Scientist: The target is a MerR family transcriptional regulator from the Terrabacteria group: MNIGELARQTGVSIRSLRYYEAKQLLSPHRAENGYRFYDQTAIERVRTIQFYLGLGLSTNEIFDIVFCSNSDELAKSHNGTDIESCPEGLSLYQEKLAEIENQIASLEKARAYLTQRVTAAGAKQDARNKVGV

The starting design is a 94-residue minibinder: SSEEEFQRVLGEYEGQIAALEPAVRAELLAQARHMWEAMERVVREDEAEAEAAGGGEGERAAAEEFKAQMERYKPESVKRYIERVIAREARKAQ

Backbone model:
């Protein structure tokens, strides 16, 4: 398939796909006439890249994982690497986990505050409704 | 030129690159050049598609923005790669 079809099948813009190629995260095949094409493994590779981006990794951080593992296994799984054999990859995952845990704690505080405010407002509204005259 | 800029980026790490084992140094230089040329190639392909799509003002502006983004990323990406290789080799020496 061409890059336009890959973009349609993955929901990723053509410029994003070219950016992934420039970052060495995505590698097209070459046809005999010199044109670039992508096979079905490219779809999984793009989905894996998007999974890592969803974890909060930058493309530079995704490259660091791929470089550290010395592997192009990114397309074979969502994890795509042997994290235990790569200290930089493990350290990066630990940092991202800590960041996510801090965000969860902040969101939990915000949720608790809003829940209390909504509950208090609802109790006020119910009291007003009881005084219907 | 592009080649002069690439050589300046390599020059920032000249001593550290020279200290690498010969096989590692050769791989680093080849991969760094591959990355540089890939980013330039992707920009040329994007510009060619923008022209083929009719070359409207909005499409040309988007292509110019993409080119500007890639010009910033070329030295950053190659430096990051070089630094990762150097760090990996330093850990192996321990």
């Amino acid at each position: 398939m061409n890059i336009g079809e890959l973009a349609r099948q993955t929901g990723v813009s053509i410029r994003s796909l070219r950016y992934y190629e420039a970052k060495q995260l995505l590698s097209p095949h070459r046809a005999e006439n010199g044109y670039r094409f992508y096979d079905q493994t490219a779809i999984e590779r793009v989905r894996t890249i998007q999974f890592y981006l969803g974890l909060g990794l930058s493309t530079n951080e995704i490259f660091d994982i791929v470089f550290c593992s010395n592997s192009d296994e990114l397309a074979k799984s969502h994890n795509g690497t042997d994290i235990e054999s790569c200290p930089e990859g493990l350290s990066l995952y630990q940092e991202k986990l800590a960041e996510i845990e801090n965000q969860i704690a902040s969101l939990e505080k915000a949720r608790a505050y809003l829940t209390q405010r909504v509950t208090a407002a609802g109790a006020k509204q119910d009291a007003r409704n009881k005084v219907g005259v | 030129s592009s080649e002069e800029e690439f050589q300046r980026v390599l020059g920032e790490y000249e001593g550290q690159i020279a200290a690498l084992e010969p096989a590692v140094r050769a791989e680093l230089l080849a991969q760094a050049r591959h990355m540089w040329e890939a980013m330039e190639r992707v920009v040329r392909e994007d510009e060619a598609e923008a022209e083929a799509a009719g070359g409207g003002e909005g499409e040309r502006a988007a292509a110019e923005e993409f080119k500007a983004q890639m010009e910033r990323y070329k030295p950053e990406s190659v430096k990051r790669y070089i630094e990762r290789v150097i760090a990996r080799e330093a850990r192996k020496a321990q």

How does it sit?

Colleague: Its second and third helices lie against a mostly helical surface. Binder E45, D46 and E49 pair with a cluster of target arginines, R15, R18 and R36. In the middle, binder M39, M70 and Y73 cover target A22 and Y19. Farther along, binder R80 and R84 bridge to target D64, while binder Y81, V85 and R88 gather around target F67. All structures and outcomes here are computed from models of the interface, not measured.

Scientist: Does D to Y at position 46 compromise recognition of the target?

Colleague: Yes, predicted recognition suffers. The aspartate forms salt bridges with target R15 and R18, and the mutant has no reliable pose. A bulky, neutral ring probably cannot replace that attraction, so D46 stays.

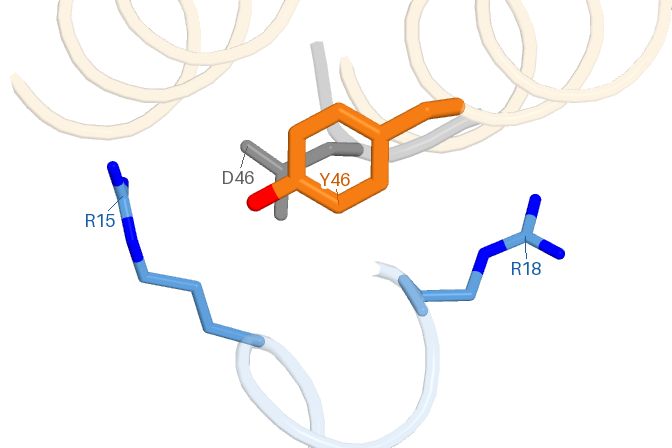
D to Y at position 46 near target R15 and R18, with the old side chain gray, the new one orange and target residues blue. These views use one predicted model apiece and draw its polar contacts as dashes; the text follows the consensus of the predictions, so the two can differ.

Scientist: Give me a call on R to G at position 80: keep, cut, or indifferent?

Colleague: Cut; predicted binding worsens. Arginine rests on target N60 and pairs with D64. Glycine has no side chain for either job and may loosen the helix, though the mutant's placement is uncertain.

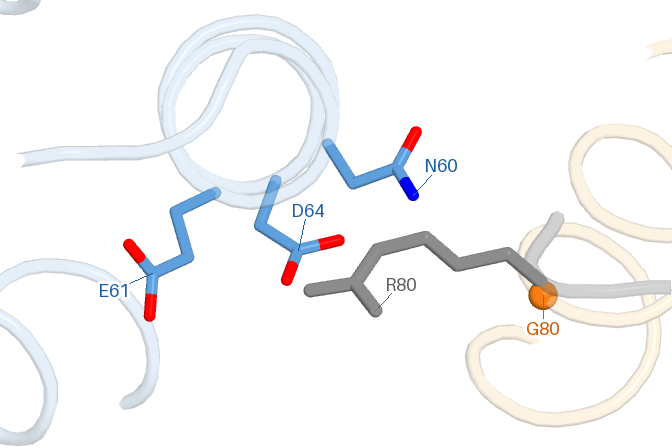
R to G at position 80, with target N60, E61 and D64.

Scientist: Does R to L at position 84 make the association less stable?

Colleague: No, modelled stability is about the same. Leucine gives up salt bridges to target D64 and E88 but still touches D64 and F67 and adds F63, while binder R80 leaves target N60. Nonpolar packing may offset the losses. R84 stays.

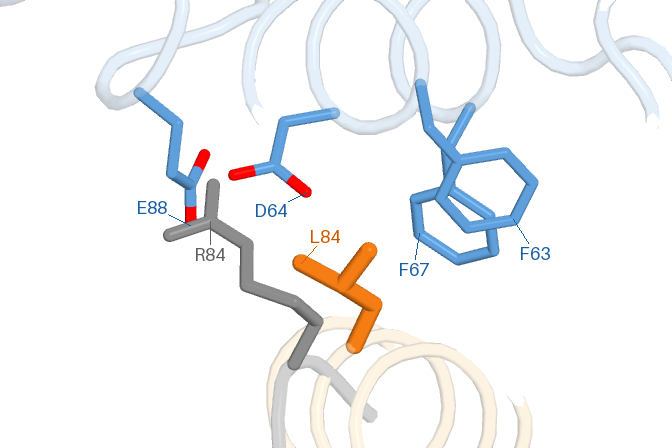
R to L at position 84, with target F63, D64, F67 and E88.

Scientist: Does E to I at position 49 compromise recognition?

Colleague: Yes, it is predicted to weaken. Glutamate pairs with target R18, which isoleucine cannot do. The mutant cannot be placed with confidence, so the lost charge is only the likely cause.

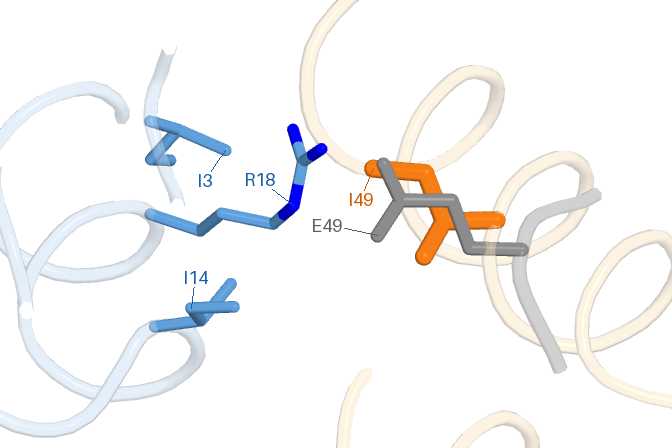
E to I at position 49, with target I3, I14 and R18.

Scientist: And E to D at position 49: keep, cut, or indifferent?

Colleague: Keep; computed binding improves. Aspartate preserves the salt bridge to target R18, and binder F66 gains contact with that arginine. The shorter acid may hold it in a more favorable position. This mutant becomes the working design.

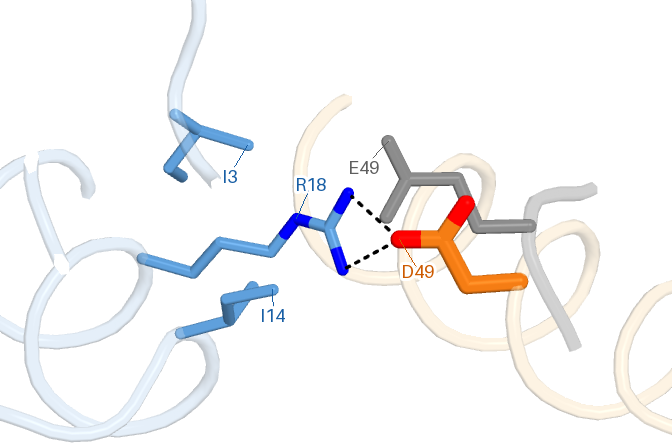
E to D at position 49, with target I3, I14 and R18.

Scientist: Does F to V at position 66 destabilize the association?

Colleague: Yes, it is predicted to be far less stable. In the working design, the ring lies against target R15, R18 and Y19. The mutant has no dependable pose; valine is probably too small to span that surface.

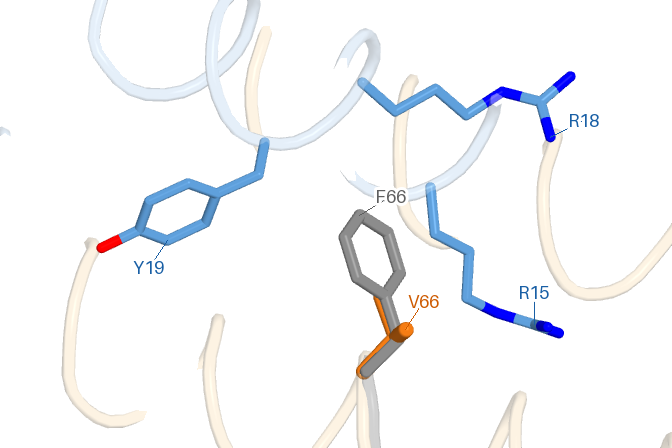
F to V at position 66, overlaid on the earlier design's pose, with target R15, R18 and Y19.

Scientist: Is recognition compromised by Y to F at position 81?

Colleague: No, predicted recognition is unaffected. Either ring sits against target F67, suggesting that the hydroxyl adds little. Binder M70 loses contact with target A22 at no evident cost. Y81 stays.

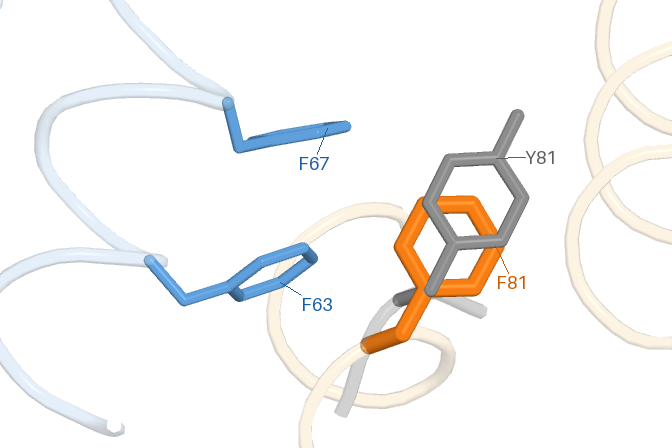
Y to F at position 81, with target F63 and F67.

Scientist: What is your call on A to Y at position 62?

Colleague: Cut; binding is expected to worsen. Alanine only grazes target R15. Tyrosine might crowd that spot, but without a trustworthy pose the contacts cannot settle it.

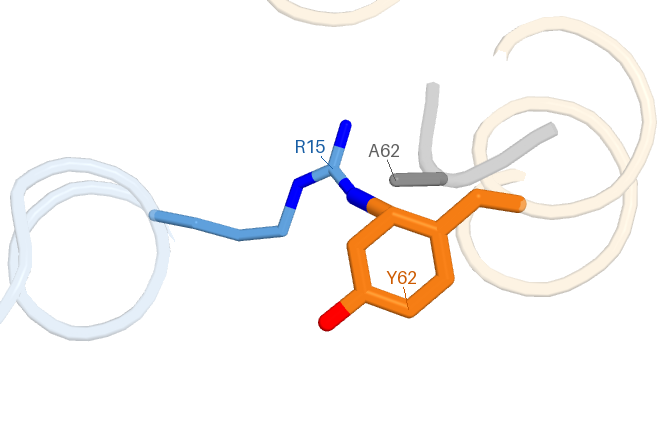
A to Y at position 62, with target R15.

Scientist: Does Y to E at position 73 make the association less stable?

Colleague: No, it becomes far more stable in the prediction. Tyrosine simply leans on target Y19 and K23. Glutamate still touches Y19, hydrogen-bonds to it and forms a salt bridge with K23, which probably explains the gain. Contacts shift elsewhere too: binder V42 moves from target E21 to A22, and target R18 gains packing from binder E45 while losing its bridge to binder D46 and its contact with binder F66. The working design takes E73.

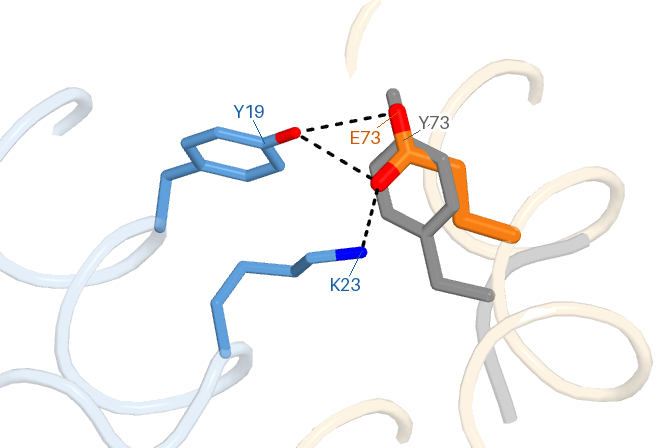
Y to E at position 73, with target Y19 and K23.

Scientist: Does S to L at position 77 compromise recognition?

Colleague: No, modelled recognition holds level. A hydrogen bond to target K23 gives way to packing against K23 and F63, and binder M35 also reaches target F63. The exchange seems even, and S77 stays.

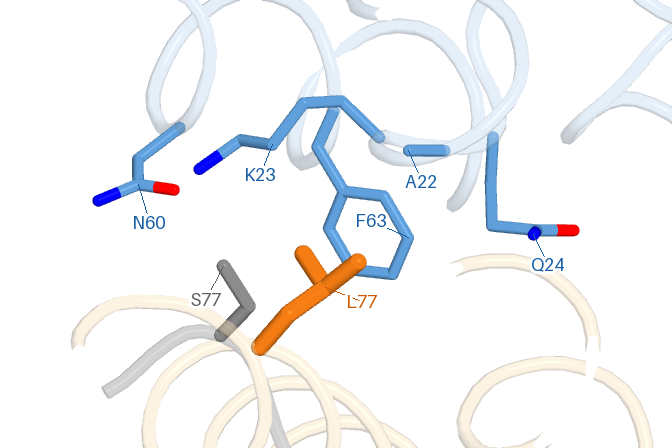
S to L at position 77, with target A22, K23, Q24, N60 and F63.

Scientist: Keep, cut, or indifferent on M to F at position 39?

Colleague: Keep; predicted binding improves. Methionine touches target A22, while phenylalanine extends over K23 as well, plausibly because a broad ring suits the hydrocarbon stem of lysine. F39 joins the working design.

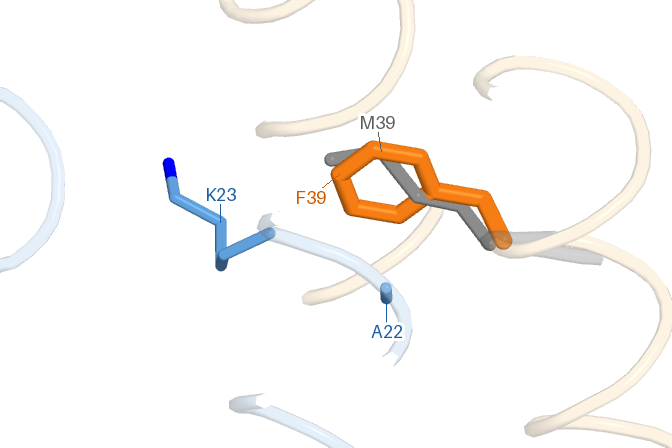
M to F at position 39, with target A22 and K23.

Scientist: In this background, does R to L at position 84 destabilize the association?

Colleague: No, computed stability is again about the same. Leucine loses the salt bridge to target D64, retains packing against D64 and F67, and adds F63. The trade appears balanced, so R84 remains.

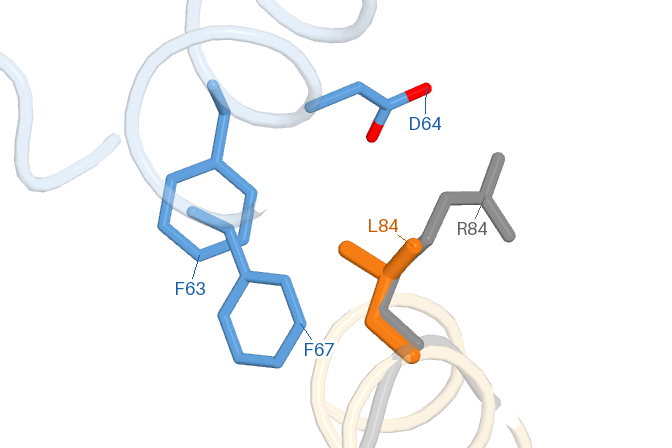
R to L at position 84, with target F63, D64 and F67.

Scientist: Does R to E at position 80 compromise recognition?

Colleague: Yes, predicted recognition declines. Glutamate hydrogen-bonds to target N60 but loses the bridge to D64, which probably repels it. Binder D46 regains its bridge to target R18, yet binder Q31 and E45 lose hydrogen bonds to target Q24 and R18, and binder R84 slips off target F67.

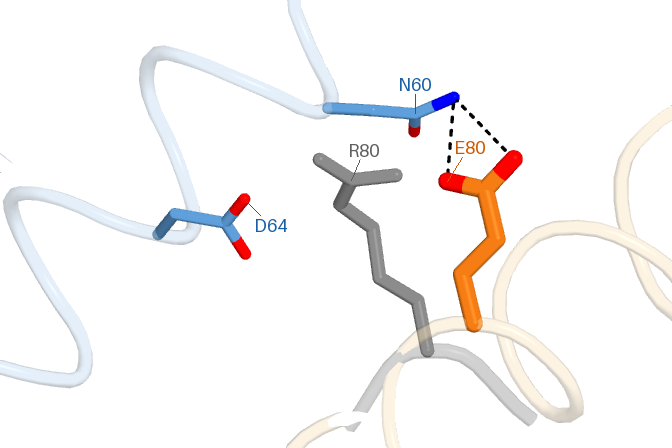
R to E at position 80, with target N60 and D64.

Scientist: Give me a call on A to V at position 38.

Colleague: Indifferent; modelled binding is flat. Valine presses against target E21 and A22, which alanine hardly reaches. However, binder F39 loses target K23 and binder V42 loses target A22, so the added bulk may just displace its neighbors. A38 stays.

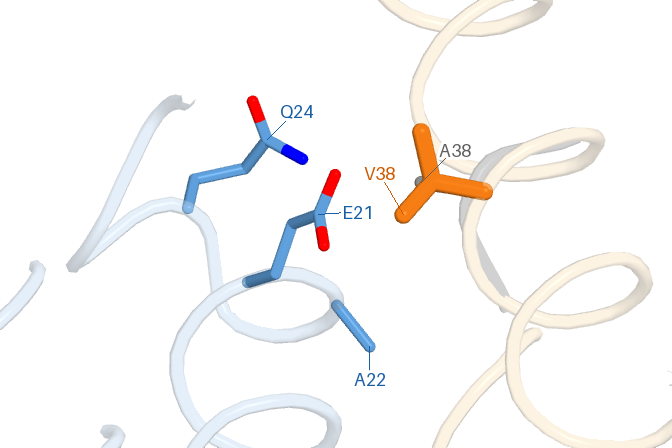
A to V at position 38, with target E21, A22 and Q24.

Scientist: Does M to L at position 70 make the association less stable?

Colleague: No, expected stability is much the same. Both side chains rest on target Y19, which seems content with either medium-sized nonpolar partner. M70 stays.

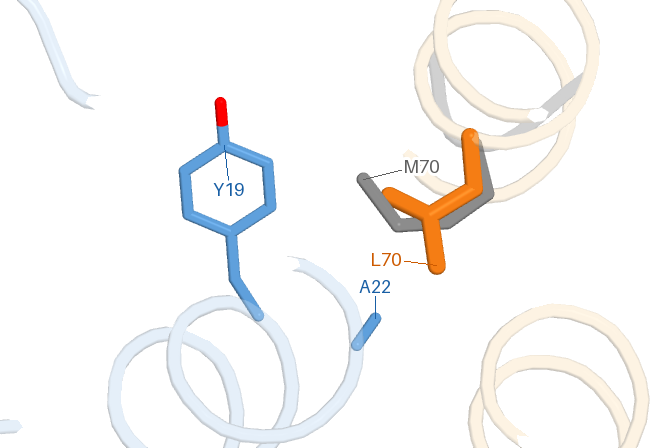
M to L at position 70, with target Y19 and A22.

Scientist: Does R to N at position 80 compromise recognition?

Colleague: No, predicted recognition is unaffected. Asparagine replaces the salt bridge to target D64 with a hydrogen bond and loses contact with N60, while binder E45 loses its backbone hydrogen bond to target R18. Taken with glycine and glutamate, this suggests that D64 needs a hydrogen-bond donor, charged or not. R80 stays.

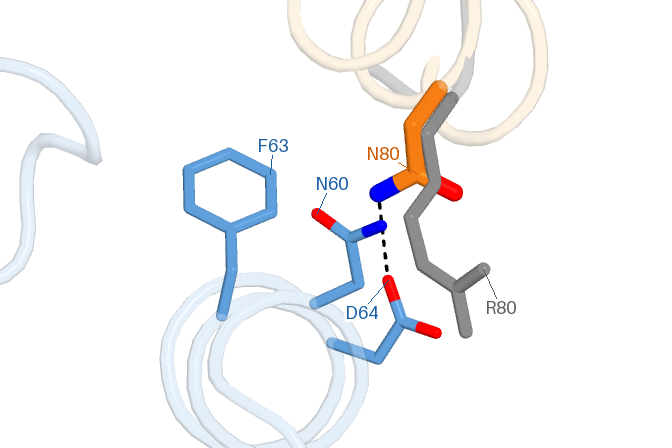
R to N at position 80, with target N60, F63 and D64.

Scientist: M to I at position 35: keep, cut, or indifferent?

Colleague: Indifferent; computed binding is flat. Either residue lies against target Q24, a loop contact that apparently tolerates both shapes. M35 stays.

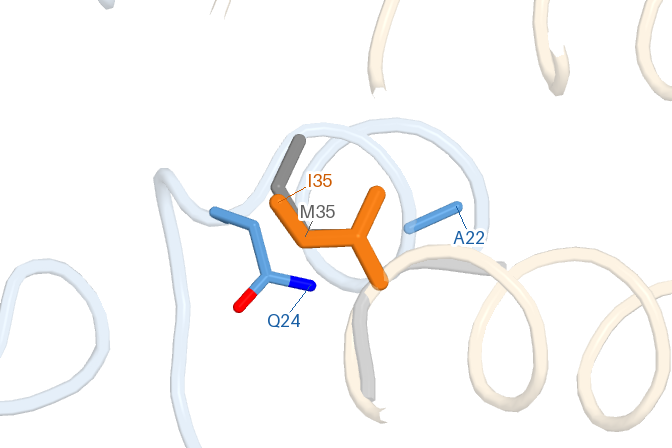
M to I at position 35, with target A22 and Q24.

Scientist: Is the association less stable with R to M at position 88?

Colleague: No, predicted stability is about the same. Methionine covers target F67 as arginine does, so the long side chain probably matters more than its charge. R88 stays.

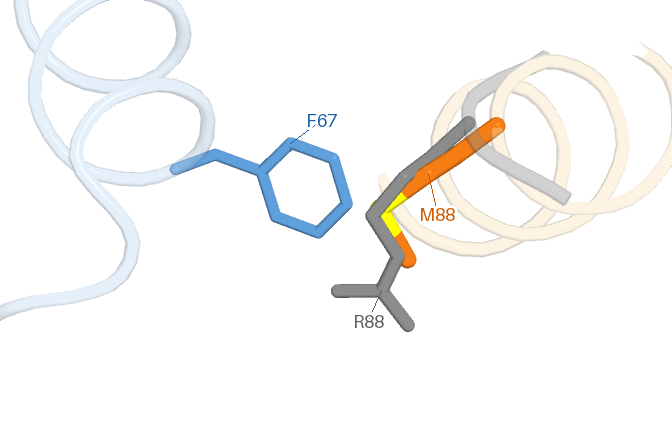
R to M at position 88, with target F67.

Scientist: Which design comes out best?

Colleague: The one combining E to D at position 49, Y to E at position 73 and M to F at position 39, predicted to bind far better than the start: SSEEEFQRVLGEYEGQIAALEPAVRAELLAQARHMWEAFERVVREDEADAEAAGGGEGERAAAEEFKAQMEREKPESVKRYIERVIAREARKAQ

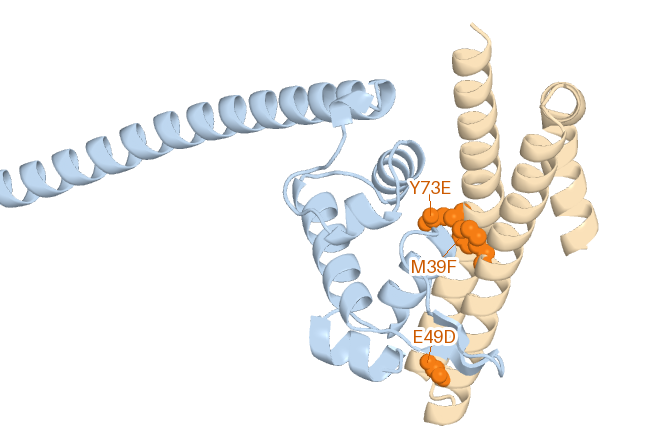
The final complex, with the target pale blue, the binder pale orange and side chains that differ from the start as orange spheres.

Scientist: What does this target want from a binder?

Colleague: The predictions favor acids at binder positions 46 and 49, facing target R15 and R18, with aspartate preferred over glutamate at 49. They strongly favor glutamate at binder position 73, where it engages target Y19 and K23. Phenylalanine suits binder position 66, against target R15, and position 39, over target A22 and K23. Binder position 80 does best with a donor to target D64, either arginine or asparagine.

Binder positions 35, 38, 70, 77, 81, 84 and 88 accept the nonpolar replacements tried, without predicted gain. The changes to avoid are replacing the acids at 46 or 49 with bulky neutral residues, shrinking the ring at 66 to valine, putting a large ring at 62, and placing glycine or an acid at 80.